# A nanobody against a Pontibacter BON domain-containing protein

How does a binder grip a surface where oily side chains lie among polar groups and charges? This site, on a BON domain-containing protein from Pontibacter, mixes leucines and valines with glutamines, a histidine, acids and an arginine. A nanobody must cover the nonpolar patches without burying polar atoms that have no partner.

Target sequence: MGKRQIRIYRNQLADHLPDLLQQLTVQVVLRNRVVVQGVLQHVSVQELELLDGRRHKHTIPVPEVEEVIYDIEAPY

Starting nanobody: QVQLVETGGGLVQAGGSLRLSCVASGGGFSINFVGWFRQAPGKERDFVAGIQIGYGTTYYQDSVKGRFTISRDNAKNTVYLQMNSLKPEDTAVYYCKANAVSLDGPPLPANVWGRGTLVTVSS

The predicted pose of the binder on its target:
Amino acid sequence: MGKRQIRIYRNQLADHLPDLLQQLTVQVVLRNRVVVQGVLQHVSVQELELLDGRRHKHTIPVPEVEEVIYDIEAPY
Amino acid sequence: QVQLVETGGGLVQAGGSLRLSCVASGGGFSINFVGWFRQAPGKERDFVAGIQIGYGTTYYQDSVKGRFTISRDNAKNTVYLQMNSLKPEDTAVYYCKANAVSLDGPPLPANVWGRGTLVTVSS
């Protein structure tokens, strides 16, 4: 059983909010190439909030996001 | 550890209404999101509606918008799905799912599913 990586670009976020909220852990890639990994706490059309591995909360405005990445299990 | 129990399913005529309940119990985790999903025989489990627990923002599959309403009663640790104007294609087993994170130590995320409740809509 393999894993498949899903990438949701900034302009697609609004269409995928329920899918994103169902994920355990995501990576948020910023336009400045910084990556924040954590558990999504809140997702809207304006911003994302994540809880990182140190329990620090990150509030990221959607315009600063390049993409959001998460893994799903492949069907095979 | 969190457990979810769905109630409120049953047989109803088309055009009728049902209210499902998802009661959460247990400790050690914070619930961020609760969703209702449904699975008809031979089909994949599909998202129906969800609620972000902290902010109250709600989400609906297009086919249920205007007919279904998701809500939460904080005092009862319960999420509801009010289903109005039911159609035969709404027939399915309905599951609630919670996305949770541990309260202490490194954040440990978890998905928790209920056992499901059957909704049958007769024509």

Numbering is sequential along each chain rather than by an antibody scheme. All structures and outcomes here are computed predictions, not measurements.

At the start, binder F33, F37, F47 and Y59 cover a target helix bearing L17, P18, L21 and Q22. In CDR2, binder Q52 and Y55 reach the strands around target H42, while CDR3 stretches from target L24 to R55. Every replacement is in the binder, and each design is made from and compared with the reference, the best design so far.

## CDR3 and the helix edge

Design 1. What do L103->R and N111->A, both in CDR3, do?

Result: The design outperforms the start in silico and becomes the reference, so both replacements carry forward. Position 103 keeps its backbone hydrogen bond to target R55. A111 rests on target L24 as asparagine did, and a methyl group may suit that leucine better than an amide.

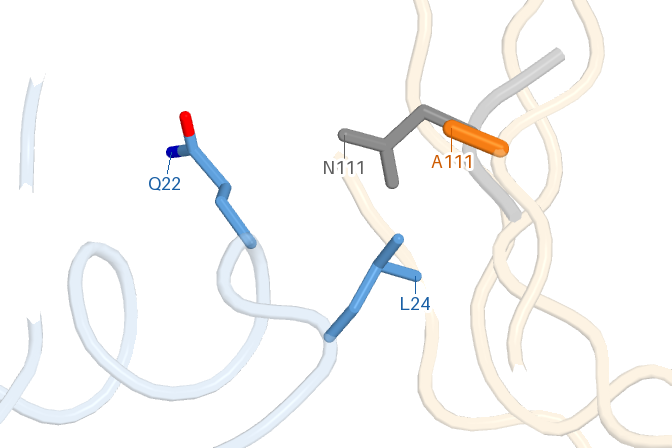
N111->A beside target Q22 and L24, with the old side chain gray, the new one orange and target residues blue. Each close-up shows one of several predicted models, with close polar atoms joined by dashes; the text counts only contacts that most of the models share.

Design 2. How do K97->R and V101->R fare in CDR3?

Result: They are predicted to be strongly deleterious, and no reliable pose emerges. K97 only grazes target Q22, but V101 packs against target V39, a nonpolar contact that a long, charged arginine probably suits poorly.

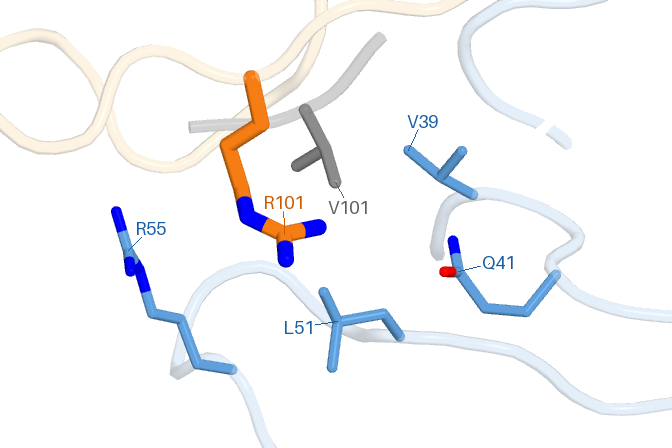
V101->R near target V39, Q41, L51 and R55.

Design 3. What follows from N99->R with S102->D in CDR3?

Result: The design underperforms by a wide margin in silico. N99 hydrogen bonds to the backbone of target L21 and Q22; arginine reaches that of L21, Q23 and L40 instead. D102 loses serine's side-chain bond to target R55, and binder V101 and A111 lose their packing, suggesting a displaced loop.

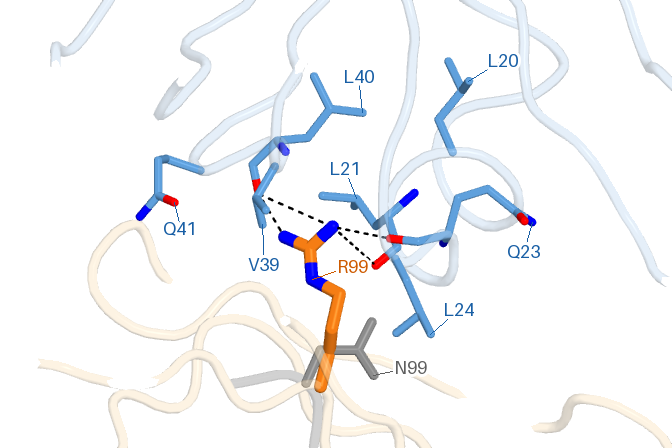
N99->R among target L21, Q23, L24 and L40.

Design 4. What about Y59->S in CDR2 with N99->S in CDR3?

Result: The pair is predicted to be deleterious. S59 gives up the ring's packing on target L17, P18 and L21, while S99 seems too short to make asparagine's backbone bonds. Either loss could be responsible.

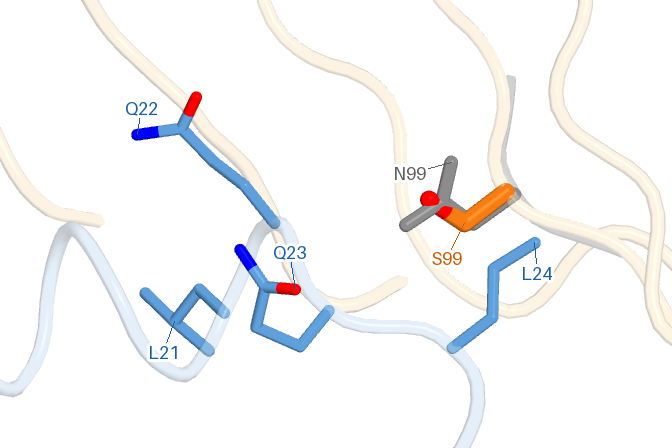
N99->S beside target L21, Q22, Q23 and L24.

Design 5. How does CDR3 respond to K97->S and P109->G?

Result: The design falls far below the reference in silico. S97 forfeits only a faint contact, but P109 sits on target L24, T25 and V39, which glycine leaves largely uncovered. Glycine may also loosen the loop.

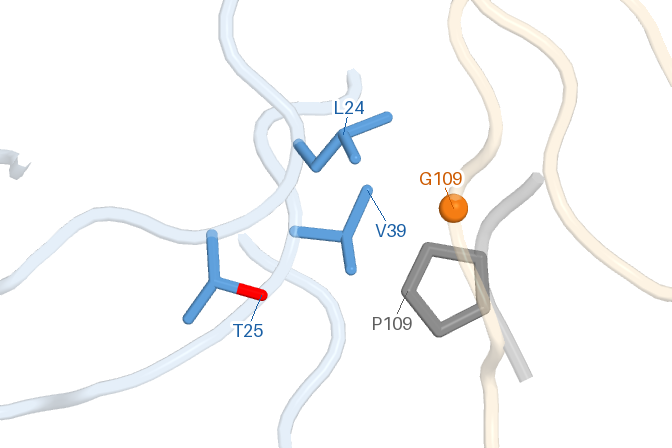
P109->G facing target L24, T25 and V39.

Design 6. And if P109->G comes with N99->Q?

Result: This too is predicted to be strongly deleterious. Glycine again hardly meets the target. Glutamine keeps the amide but loses the bonds to the target's L21 and Q22 backbone, so side-chain length appears to matter.

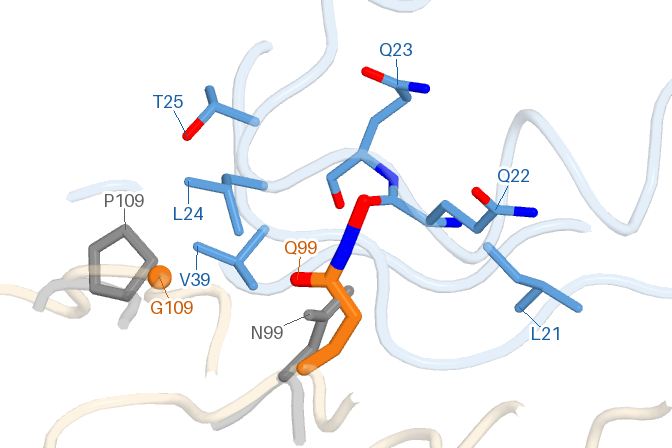
N99->Q and P109->G along target L21 to T25 and V39.

## The middle of CDR3 and the flanking loops

Design 7. What is the effect of D104->S and P107->E in CDR3?

Result: The design underperforms heavily in silico, with its placement left uncertain. D104 bonds to target R55 through its backbone, which serine could in principle also do. P107 lies on target L51 and G53, where glutamate would bring charge to a nonpolar contact.

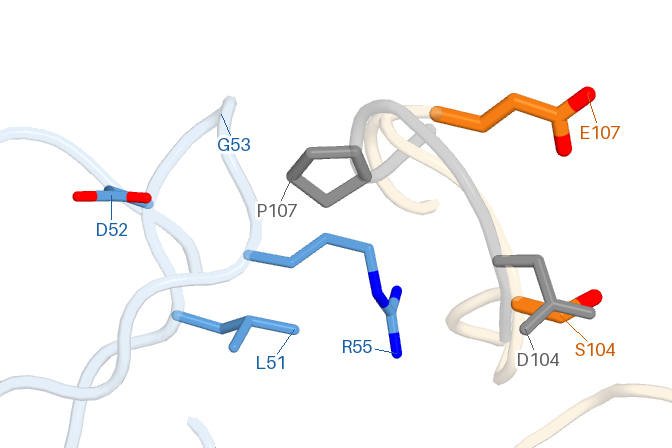
P107->E and D104->S near target L51, D52, G53 and R55.

Design 8. How does P107->D fare with N32->S in CDR1?

Result: A large deleterious effect is predicted, and the complex cannot be modelled with confidence. Serine may not reach the target L40 backbone that N32 bonds to, and an acid at 107 could be repelled by nearby target D52.

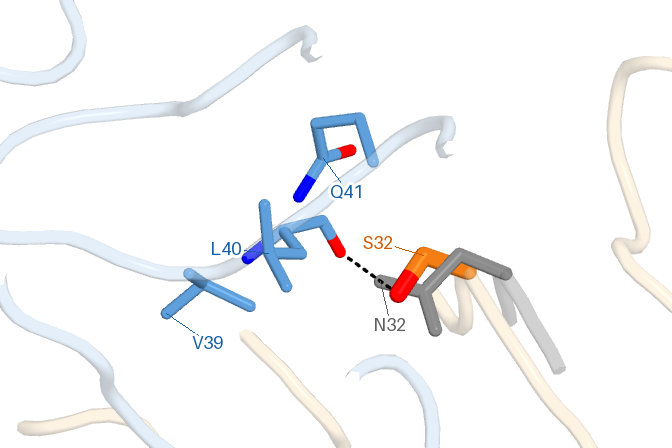
N32->S beside target V39, L40 and Q41.

Design 9. What happens with Y59->F in CDR2 and P109->K in CDR3?

Result: The design underperforms the reference in silico. F59 preserves the helix packing. K109 gains bonds to the backbone of target L21, Q23 and L40, but its packing on T25 goes, as does that of binder N99 and V101. The new bonds apparently do not compensate.

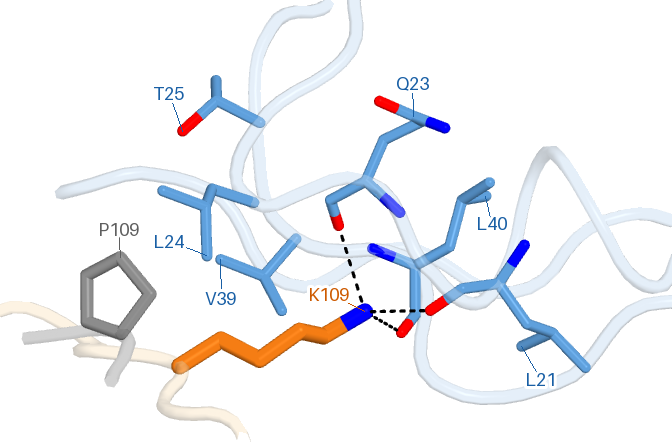
P109->K among target L21, Q23, L24, T25, V39 and L40.

Design 10. What does P107->D do alongside F33->Y in CDR1?

Result: The pair is predicted to be highly deleterious and yields no trustworthy pose. Tyrosine adds a hydroxyl where F33 packs on target L21 and Q22. Still, a repeated loss with an acid at 107, under different partners, points toward that position.

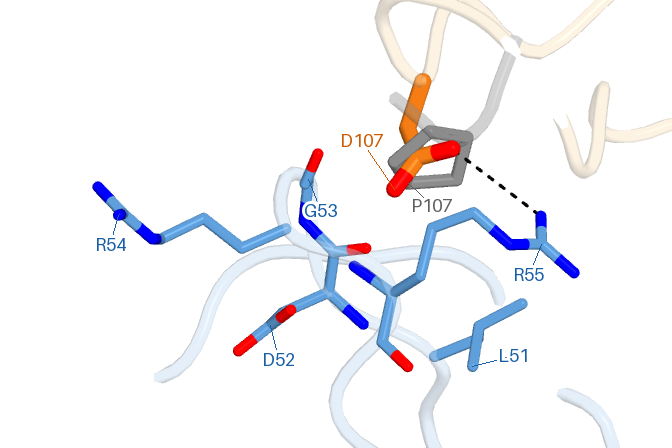
P107->D near target L51, D52, G53 and R55.

## CDR1, CDR2 and the target's strands

Design 11. How do Q52->N in CDR2 and S102->W in CDR3 compare with the reference?

Result: They greatly underperform it in silico, without a dependable pose. Q52 hydrogen bonds to target H42 and the V43 backbone, which a shorter amide may miss. Tryptophan removes the serine hydroxyl that bonds to target R55.

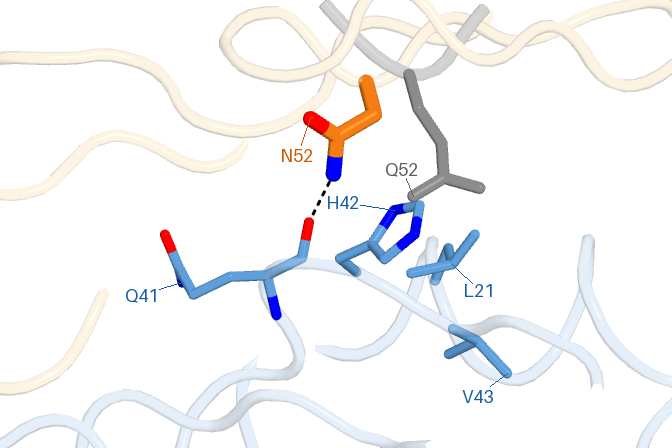
Q52->N near target L21, Q41, H42 and V43.

Design 12. What comes of N32->H in CDR1 with N99->W in CDR3?

Result: The change is predicted to be severely deleterious, and the binding mode is unresolved. Both asparagines bond to target backbone, at L40 and at L21 and Q22 respectively, and rings may crowd those spots.

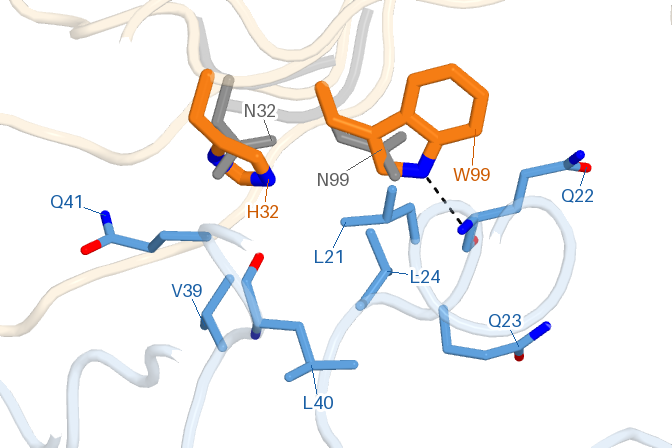
N99->W and N32->H near target L21, Q22, L24 and L40.

Design 13. What if CDR1 takes N32->G and F33->S?

Result: The design trails far behind in silico, and no convincing complex forms. The replacements remove the amide that bonds to target L40 and the ring that covers target L21 and Q22, plausibly costing CDR1 its hold.

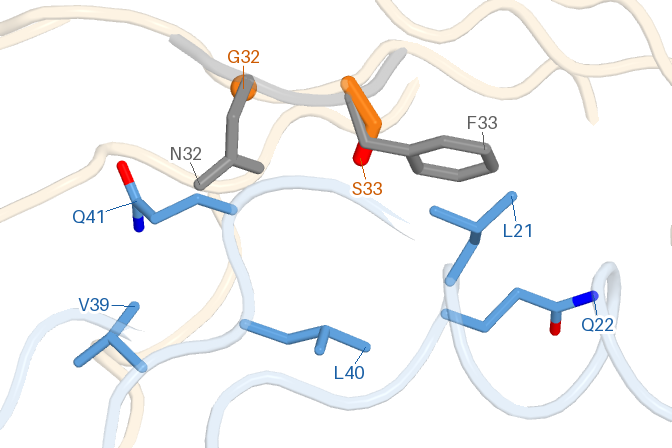
F33->S and N32->G laid onto the reference pose, near target L21, Q22 and L40.

## CDR2 and the outer positions of CDR3

Design 14. What do Y55->I in CDR2 and R103->K in CDR3 change?

Result: They are predicted to be neutral, and the reference stays. I55 still packs on target H42 but loses the hydrogen bond to E49, which therefore looks dispensable. K103 keeps the backbone bond to target R55.

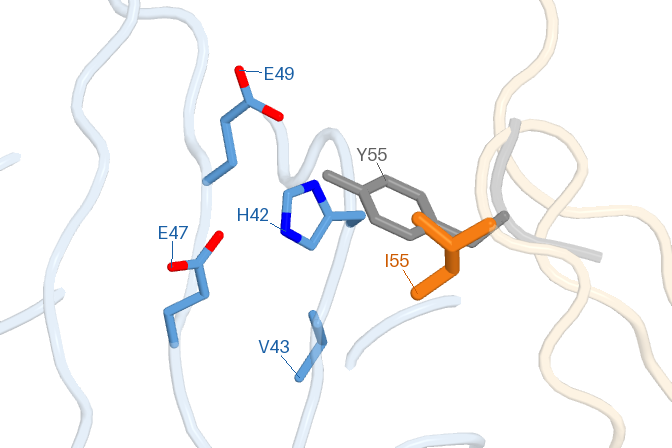
Y55->I near target H42, V43, E47 and E49.

Design 15. How do P106->Y and A110->W fare in CDR3?

Result: The design underperforms sharply in silico and has no settled pose. The original residues only brush target R55 and L24, so the contacts do not explain this. Large rings may disturb the loop's shape.

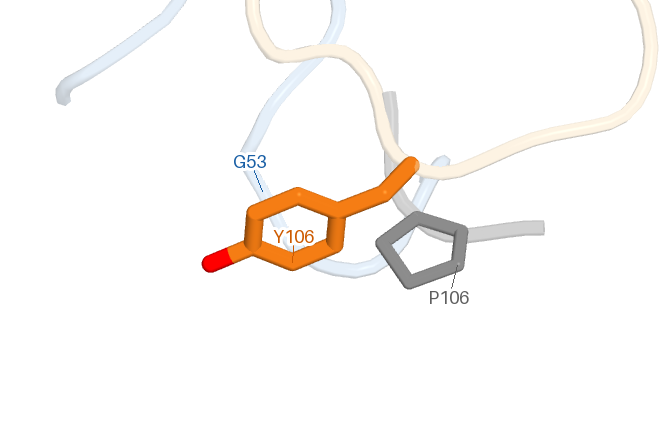
P106->Y near target G53.

Design 16. What follows from G54->N in CDR2 with R103->V in CDR3?

Result: The pair is predicted to be beneficial, and both replacements pass into the new reference. The contacts offer no explanation: position 54 has no stable target contact, V103 loses the bond to target R55, and binder Q52 and N99 also lose bonds. Removing a positive charge near that arginine might help.

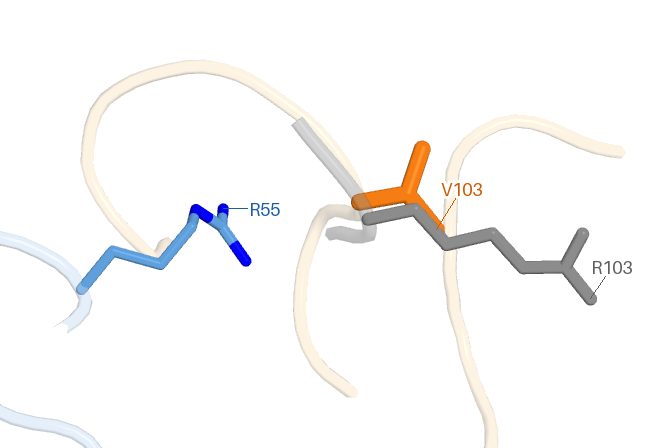
R103->V beside target R55.

Design 17. What about Y55->H in CDR2 with P106->R in CDR3?

Result: The design markedly underperforms in silico, and its pose is doubtful. Histidine replaces the ring that meets target H42 and E49. Since isoleucine is tolerated there, suspicion leans toward losing P106 and adding positive charge near target R55.

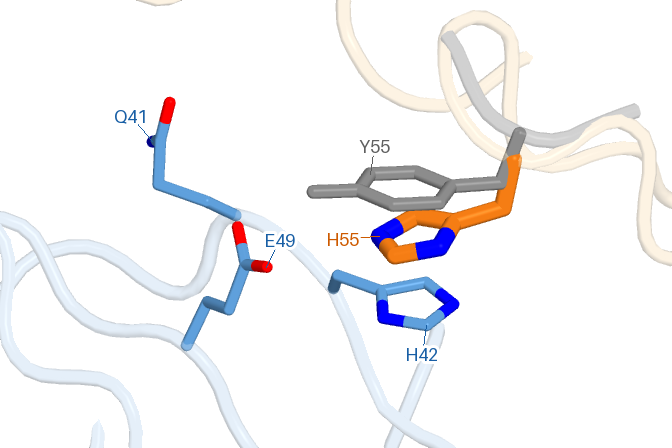
Y55->H laid onto the reference pose, near target Q41, H42 and E49.

Design 18. What is the effect of Y59->A in CDR2 and A111->I in CDR3?

Result: The design matches the reference in silico and is not carried forward. A59 touches target P18, giving up tyrosine's packing on L17 and L21 and its bond to the V43 backbone. I111 stays on target L24 and may offset that loss. This hints that position 99 matters more than 59 in design 4.

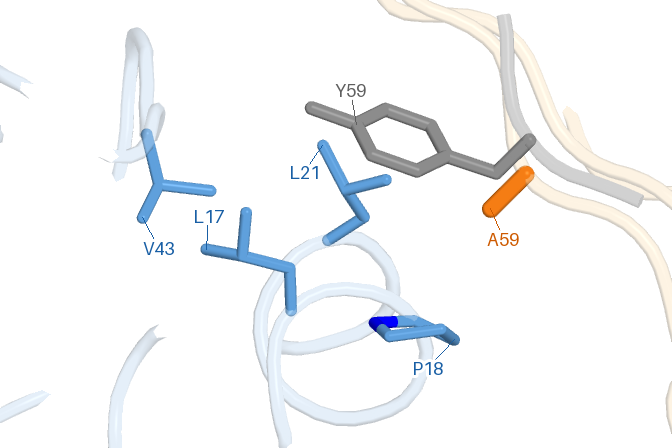
Y59->A near target L17, P18, L21 and V43.

Design 19. How does CDR3 take N99->Y and P109->E?

Result: The replacements are predicted to be strongly deleterious. Y99 packs on target Q22 but loses the bond to its backbone and the contact with L24. E109 gains a bond to target T25, yet puts a charge beside nonpolar L24 and V39.

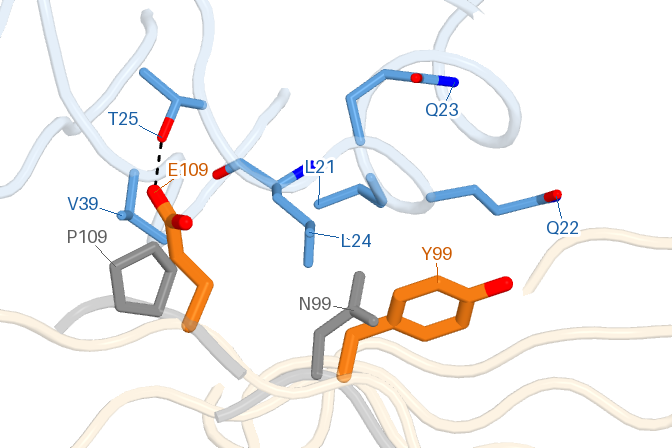
P109->E and N99->Y along target L21 to T25 and V39.

## The whole interface

The best design is design 16, which differs from the start by G54->N, L103->V and N111->A. It far outperforms the start in silico, with a confidently predicted interface.

Final sequence: QVQLVETGGGLVQAGGSLRLSCVASGGGFSINFVGWFRQAPGKERDFVAGIQINYGTTYYQDSVKGRFTISRDNAKNTVYLQMNSLKPEDTAVYYCKANAVSVDGPPLPAAVWGRGTLVTVSS

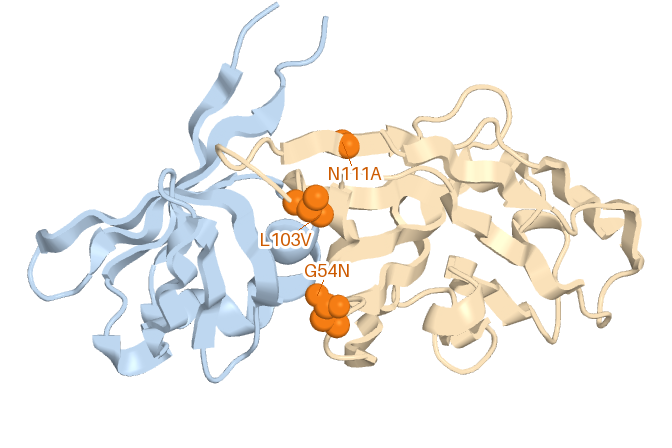
The final complex, with the target pale blue, the binder pale orange and side chains that differ from the start as orange spheres.

Because replacements come in pairs, each position's role is an inference. The predictions favor a compact, nonpolar CDR3 surface: binder V101 on target V39, P107 on L51 and G53, P109 on L24, T25 and V39, and alanine or isoleucine at 111 on L24. They also favor aromatic cover of the helix, with binder F33, F37 and F47 around target Q22.

The preferred polar groups are those of just the right reach: binder N99 to the target's Q22 backbone, Q52 to the V43 backbone, and S102 to R55, which the backbone of binder D104 and G105 also holds. Binder positions 55, 59 and 103 appear more forgiving.

The predictions disfavor acids at binder position 107, glycine or charge at 109, every substitute tried for N99, and probably changes to N32 or P106. Extra hydrogen bonds are not expected to improve binding when they cost nonpolar packing.